# Fitting an antibody around a thioredoxin's loop methionine

A methionine on a surface loop, surrounded by heavy-chain side chains, was the landmark of this site. The target was a thioredoxin family protein from Candidatus Methanofastidiosa, and the binder an antibody Fv. All structures and changes in binding described here were computed, with nothing measured.

Target sequence: MEFYGAECPTCKEMEKHLLKLKEVEGIEVTQFEVWHNSINQSIMMKYAKSRCMGVPFLFNKKNETFLCGLHDYESVKNWAKGVKE

Starting Fv: VH: QVQLPESGPRLVKPSETLSLTCSVSGESVSRFLTVWTWIRQHPGKGLEWIGNIMGPENTAYSPSLKTRLTISIDTSKNQFYLRLNSATAADTAVYYCARSRNDKKHYGYGMGALDVWGQGTTVTVSS VL: DIVMTQSPLSLPVTPGEPASISCRSSQSLSKKIKNIQRDWYLQKPGQSPQLLIYLVSNRFSGVPDRFSGSGSGTYFTLKISRVEAEDVGVYYCMQVVQVPITFGQGTKVEIK

In silico complex, binder last:
């Protein structure tokens, strides 16, 4: 899952990583816009507690791993594939 | 305009609890993706981050203060608080409350830039 | 903890001259984050700090264009193209990539 703001500059950079992830690795991340969608805000707050105070926020419900803020493509790929650092 | 006046006792005795209030005006303390922050500045020194709160339960604390530190929100009063137990002379500082917004249309921050600051309040810990 | 080291710590300037302040982090964050969130603050005499630059190079609203930020990896710079008398005070860099959030020691800019 990704939680993001439509106008967020760091989220726009993360989008480039998510597009590359889909094209190169075939992994698709479900995206939740939270700047204009109150339902998605409530969803984000459930998972962000003690983990993250902003966007972009990547969270894997299966193993509870996360990335808070903008990370490079290799970090996003490792997170998506379940590789622990 | 958003304003963040700090208030609380100016003199605290050693071993007592240092308690400060930040009164938020111009927006809700519950605003989505808005992080409320305490910063302090020791006499003649630089800035030190104390901790953050976003919503009533999402906190991050400085590891050096964590065992003595509580930051909380009261939505009905539109305030957030600093509580630092077992005060010592080393806690003497000017204390600031500050805000970052991670929902702003143009500029999203993670635990980011502090765009509004209070005027600061001086707390002296002395017997 | 990421230590933020500013240089110089004291910077006497002549009005109209350029000024440059550097900030170095003790750890490279480029392994995980290439665009490290670095902010610059100015604390004018007797005032609270105010935001100048966020996300390395973005000027905050109302900040004059004589202020610019740049950098990558562990090394970041704030530049003032032509110093004015109102630019005096203490400048702080800040990182918000990891807890604890840390500031540089401050650079005192003053008129010669």

H: and L: mark the antibody's heavy and light chains, and target residues have no prefix. Numbering is sequential along each chain. Each candidate was made from, and compared with, the parent sequence, meaning the best design up to that point.

## The M53 loop and its surroundings

Candidate 1, H:I53P + L:K31R, was predicted to bind worse and was dropped. Originally, H:I53 only grazed M53, the landmark methionine, and L:K31 only grazed D72. The mutant could not be placed reliably, so its contacts offered no explanation.

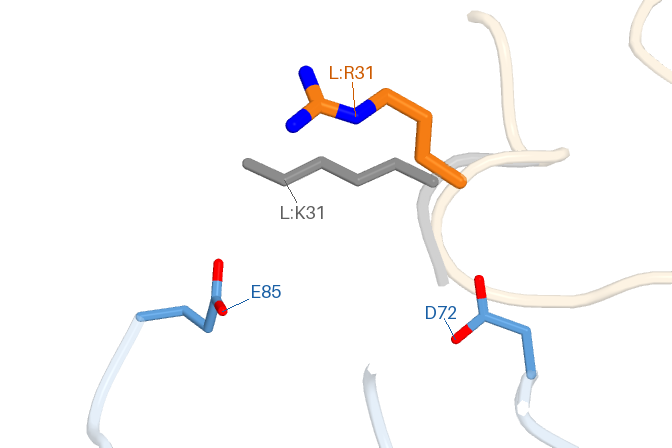
L:K31R near D72 and E85, overlaid on the parent pose, with the old side chain gray, the new one orange and target residues blue. Only one of the repeated predictions is pictured each time, with dashes for its possible hydrogen bonds; a bond that most other predictions lack is treated as absent in the text.

With H:M111F + L:P100L, candidate 2, the modelled interface improved, and both mutations were kept. The phenylalanine lay against M53 as the methionine had, while neither residue at L:100 made steady contact. Elsewhere, H:K104 reached W35, L:N35 met T10, and L:K34 formed a backbone hydrogen bond with L70. The benefit may therefore have come indirectly, from loops resettling.

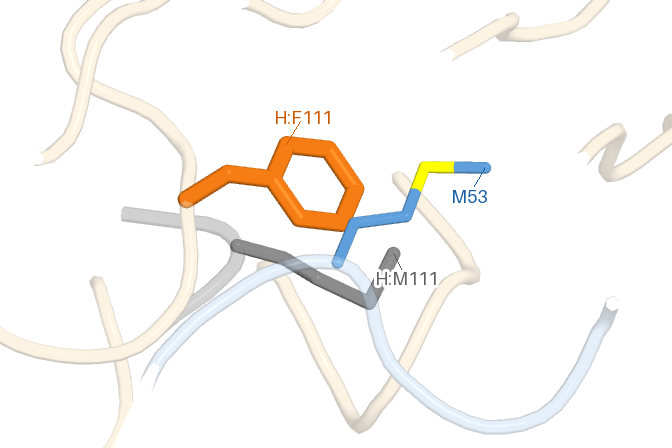
H:M111F beside M53.

Candidate 3 added H:N102Q + L:Q98E and was predicted to bind better, becoming the parent sequence. H:N102 had only brushed W35, G54 and V55. Glutamine, one methylene longer, packed against V55 and hydrogen-bonded to its backbone. L:E98 also firmed up a marginal contact with F66 and C68, so either mutation could have contributed.

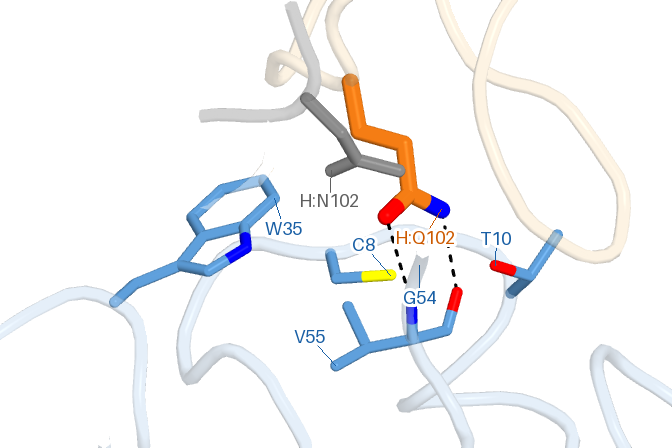
H:N102Q among C8, T10, W35, G54 and V55.

## The M44 helix and the CDR-H3 surface

Candidate 4, H:L33G + H:Y107K, left predicted binding essentially unchanged and was not kept. Leucine had covered M44, G54 and V55, and tyrosine P9 and T10, whereas neither replacement held a contact. New packing elsewhere, including H:Y109 against T10, may have compensated.

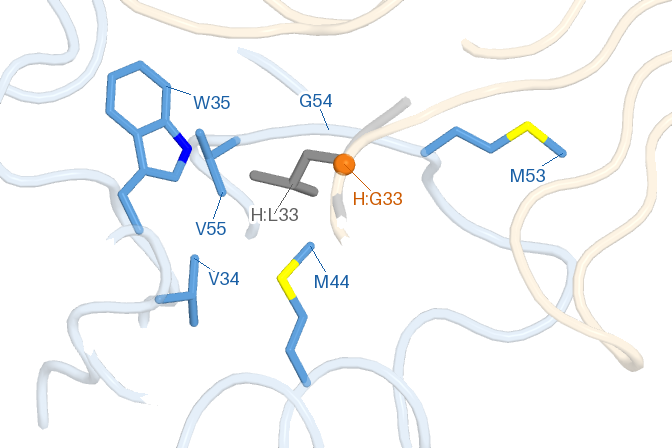
H:L33G near M44, G54 and V55.

For candidate 5, H:F32I + H:D103L, predicted binding was greatly reduced, and the pair was discarded. The H:F32 ring had spanned V34, Q41, M44 and M45, but isoleucine reached only Q41. H:L103 lost the aspartate's faint touch on P9 and W35, and H:Y109 left L70. Losing the broad aromatic face was a plausible cause, though it was not tested alone.

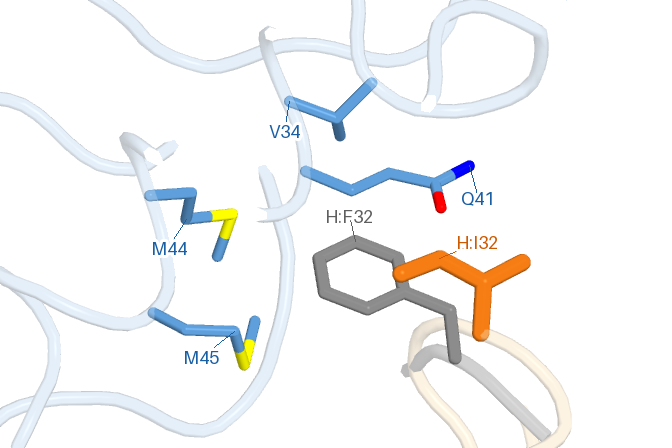
H:F32I with V34, Q41, M44 and M45.

H:T59Y + H:G110L, candidate 6, was predicted to bind about as well as the parent sequence, which stayed. Both positions had been marginal contacts. Now the H:Y59 backbone bonded to S50, and H:L110 rested on C68 and G69. However, H:F32 and H:L33 both lost M44, possibly cancelling the gains.

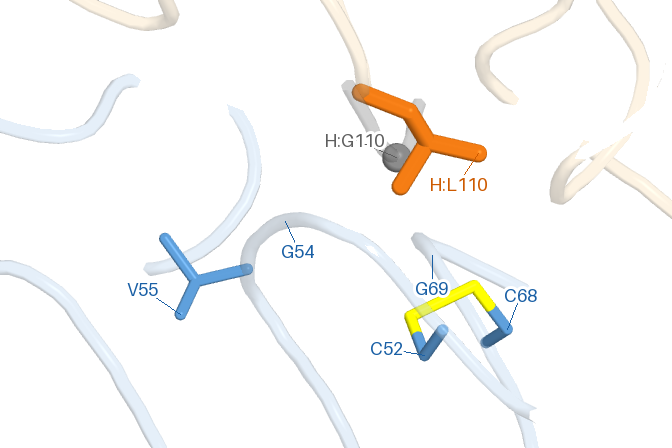
H:G110L near V55, C68 and G69.

Candidate 7 carried H:Q102F + H:Y109M, and the modelled interface deteriorated, so neither was retained. H:F102 touched W35, G54 and V55, but a phenyl ring cannot supply glutamine's hydrogen bond. H:M109 lay on G69, giving up the tyrosine's packing and backbone bond with L70. Extra nonpolar contact apparently did not replace these interactions.

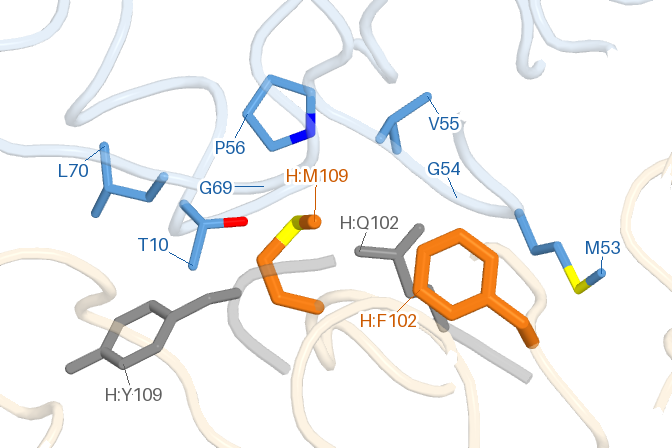
H:Q102F + H:Y109M with G54, V55, G69 and L70.

With candidate 8, H:G108S + H:F111L, predicted binding held about level, and the parent sequence remained. Serine lost the glycine's backbone bond to T10, while leucine packed against M53, which H:F111 only skimmed in this parent. The backbone bond between H:Y109 and L70 vanished too, as in candidate 4, suggesting that it was dispensable.

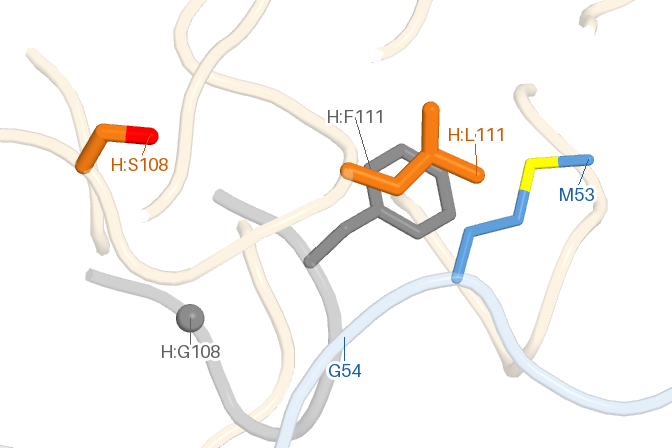
H:G108S + H:F111L with M53 and G54.

Candidate 9, H:V35S + H:Y109W, was predicted to bind worse and was set aside. Valine had pressed against M53, which the small, polar serine hardly reached. Tryptophan sat on C68 and G69 instead of L70. Poorer hydrophobic cover of either M53 or L70 could account for the result.

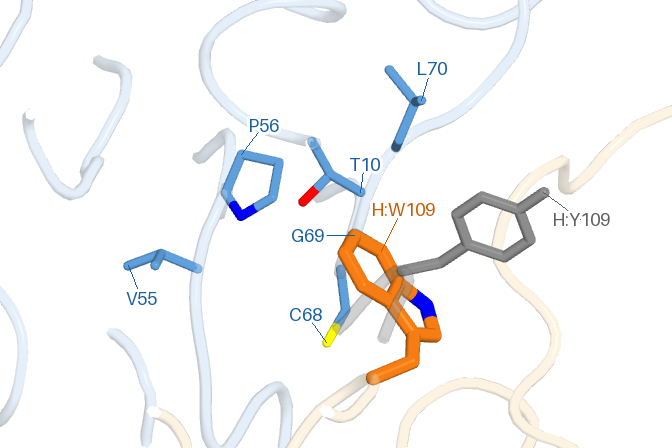
H:Y109W near C68, G69 and L70.

H:F32Y + H:M54I reduced predicted binding in candidate 10, which was not carried forward. Tyrosine kept Q41 and M45 and hydrogen-bonded to S42, but lost V34 and M44. H:I54 retained the methionine's contact with M53 and added M45. The pose shifted, and H:N58 lost its bond to S50, so accommodating the new side chains may have disturbed the wider fit.

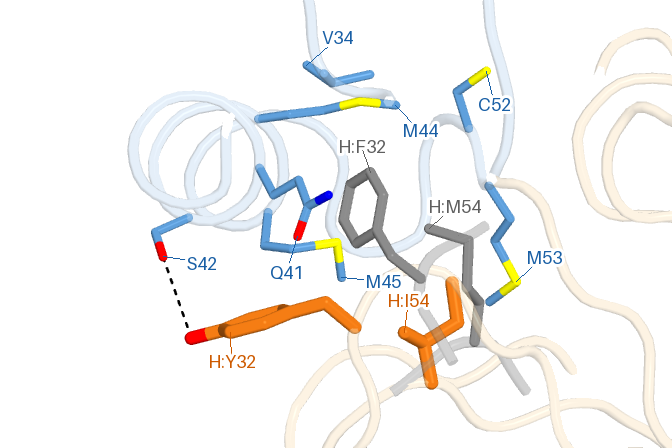
H:F32Y + H:M54I with V34, Q41, S42, M45 and M53.

## The C68 strand and the S50 backbone

In candidate 11, H:L33Y + H:G110V, the modelled interface deteriorated, leaving the parent sequence in place. Tyrosine traded the leucine's M44, G54 and V55 contacts for W35. Valine met C68, where glycine had skimmed G54, V55 and G69. Candidate 4 had tolerated losing the leucine, so added bulk at either position seemed a likelier problem.

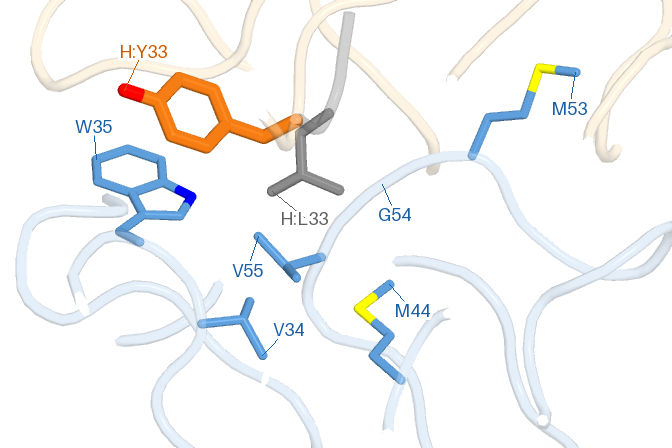
H:L33Y near W35, M44, G54 and V55.

Candidate 12, H:Y109W + H:G110R, had reduced predicted binding and was dropped. Arginine went beyond the glycine's light contacts, bonding to the C68 backbone and packing against G69. Tryptophan, however, abandoned L70 and scarcely reached V55, while L:V99 lost M53. Those losses presumably outweighed the new bond.

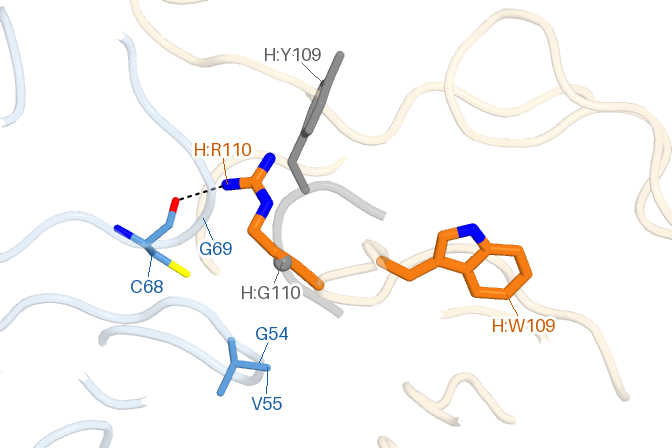
H:Y109W + H:G110R near V55, C68 and G69, with the parent overlaid on the new pose.

Candidate 13 combined H:N58F + H:G110K and was predicted to bind far worse, so it too was discarded. The asparagine had hydrogen-bonded to the backbone of S50 and C52. Phenylalanine lay along the same loop but could not make those bonds, probably leaving polar groups unsatisfied. Lysine added contact with C68 and may have shared the blame.

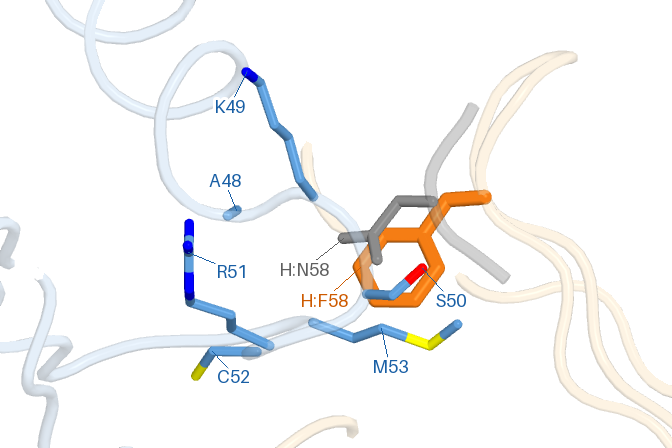
H:N58F beside the stretch from A48 to M53.

Predicted binding also fell with H:G110R + H:F111V, candidate 14, and the parent sequence stood. Arginine found no steady partner in place of the glycine's faint contacts, while valine packed against M53, which the phenylalanine had grazed. H:F32 lost M44, H:L33 lost V55 and H:Y107 lost T10, suggesting a disturbance beyond the mutated pair.

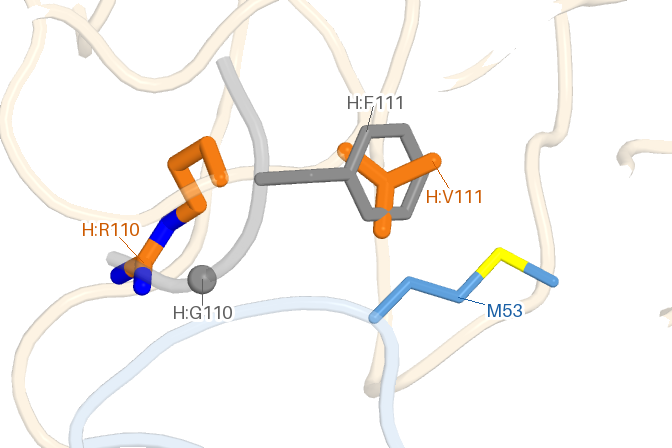
H:G110R + H:F111V near M53, with the parent overlaid on the new pose.

## The light chain and the H71 edge

Candidate 15, L:K34G + L:L55D, was predicted to bind better, and both mutations were kept. L:K34 had formed a salt bridge with D72, whereas glycine bonded through its backbone to H71. The backbones of L:K31 and L:K32 gained bonds to S75 and H71, respectively. Glycine's flexibility may have let CDR-L1 settle against this edge. Position L:55 had no steady contact before or after, though an indirect contribution remained possible.

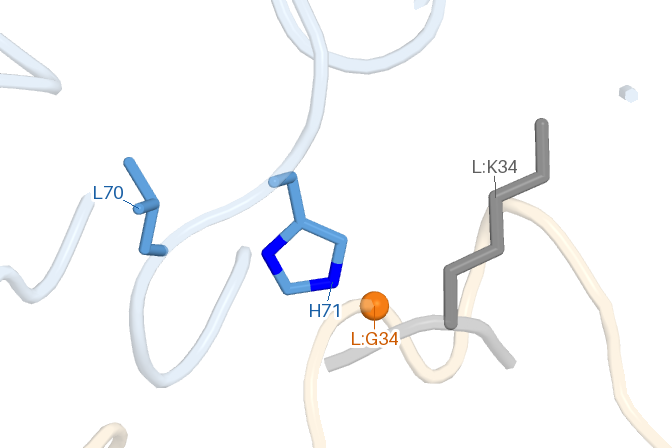
L:K34G near L70 and H71, with the parent overlaid on the new pose.

## The whole interface

Candidate 15 was the best design overall, carrying H:N102Q + H:M111F + L:K34G + L:L55D + L:Q98E + L:P100L. It was predicted to bind far better than the starting Fv, with moderate confidence in the modelled interface.

Final Fv: VH: QVQLPESGPRLVKPSETLSLTCSVSGESVSRFLTVWTWIRQHPGKGLEWIGNIMGPENTAYSPSLKTRLTISIDTSKNQFYLRLNSATAADTAVYYCARSRQDKKHYGYGFGALDVWGQGTTVTVSS VL: DIVMTQSPLSLPVTPGEPASISCRSSQSLSKKIGNIQRDWYLQKPGQSPQLLIYDVSNRFSGVPDRFSGSGSGTYFTLKISRVEAEDVGVYYCMQVVEVLITFGQGTKVEIK

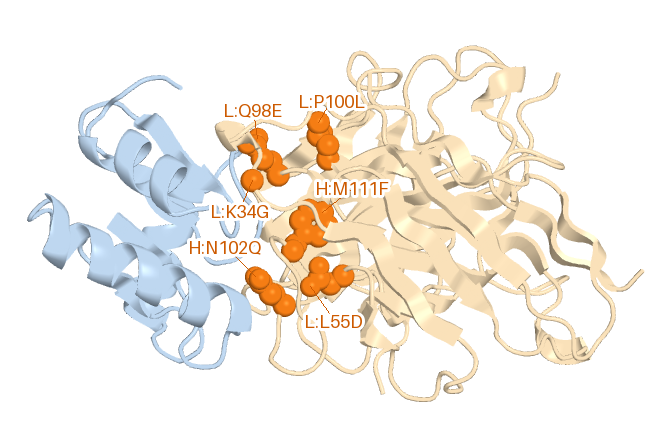
The final complex, with the target pale blue, the binder pale orange and the mutated side chains as orange spheres.

Because mutations came in pairs, single-position preferences remained inferences. The predictions favored nonpolar cover around M53 from H:V35, H:M54 and H:F111, phenylalanine at H:32 across V34 and the M44 helix, and tyrosine at H:109 against L70. Exposed target backbone suited amide side chains, with H:N58 at S50 and C52 and H:Q102 at V55. On the light chain, they favored L:E98 beside F66 and a flexible CDR-L1 offering its backbone to H71.

They disfavored candidates that replaced either amide with an aromatic ring, substituted H:F32 or H:Y109, or put serine at H:35. Glycine looked safest at H:110, where the candidate with leucine only broke even and every one with valine, arginine or lysine was predicted to bind worse.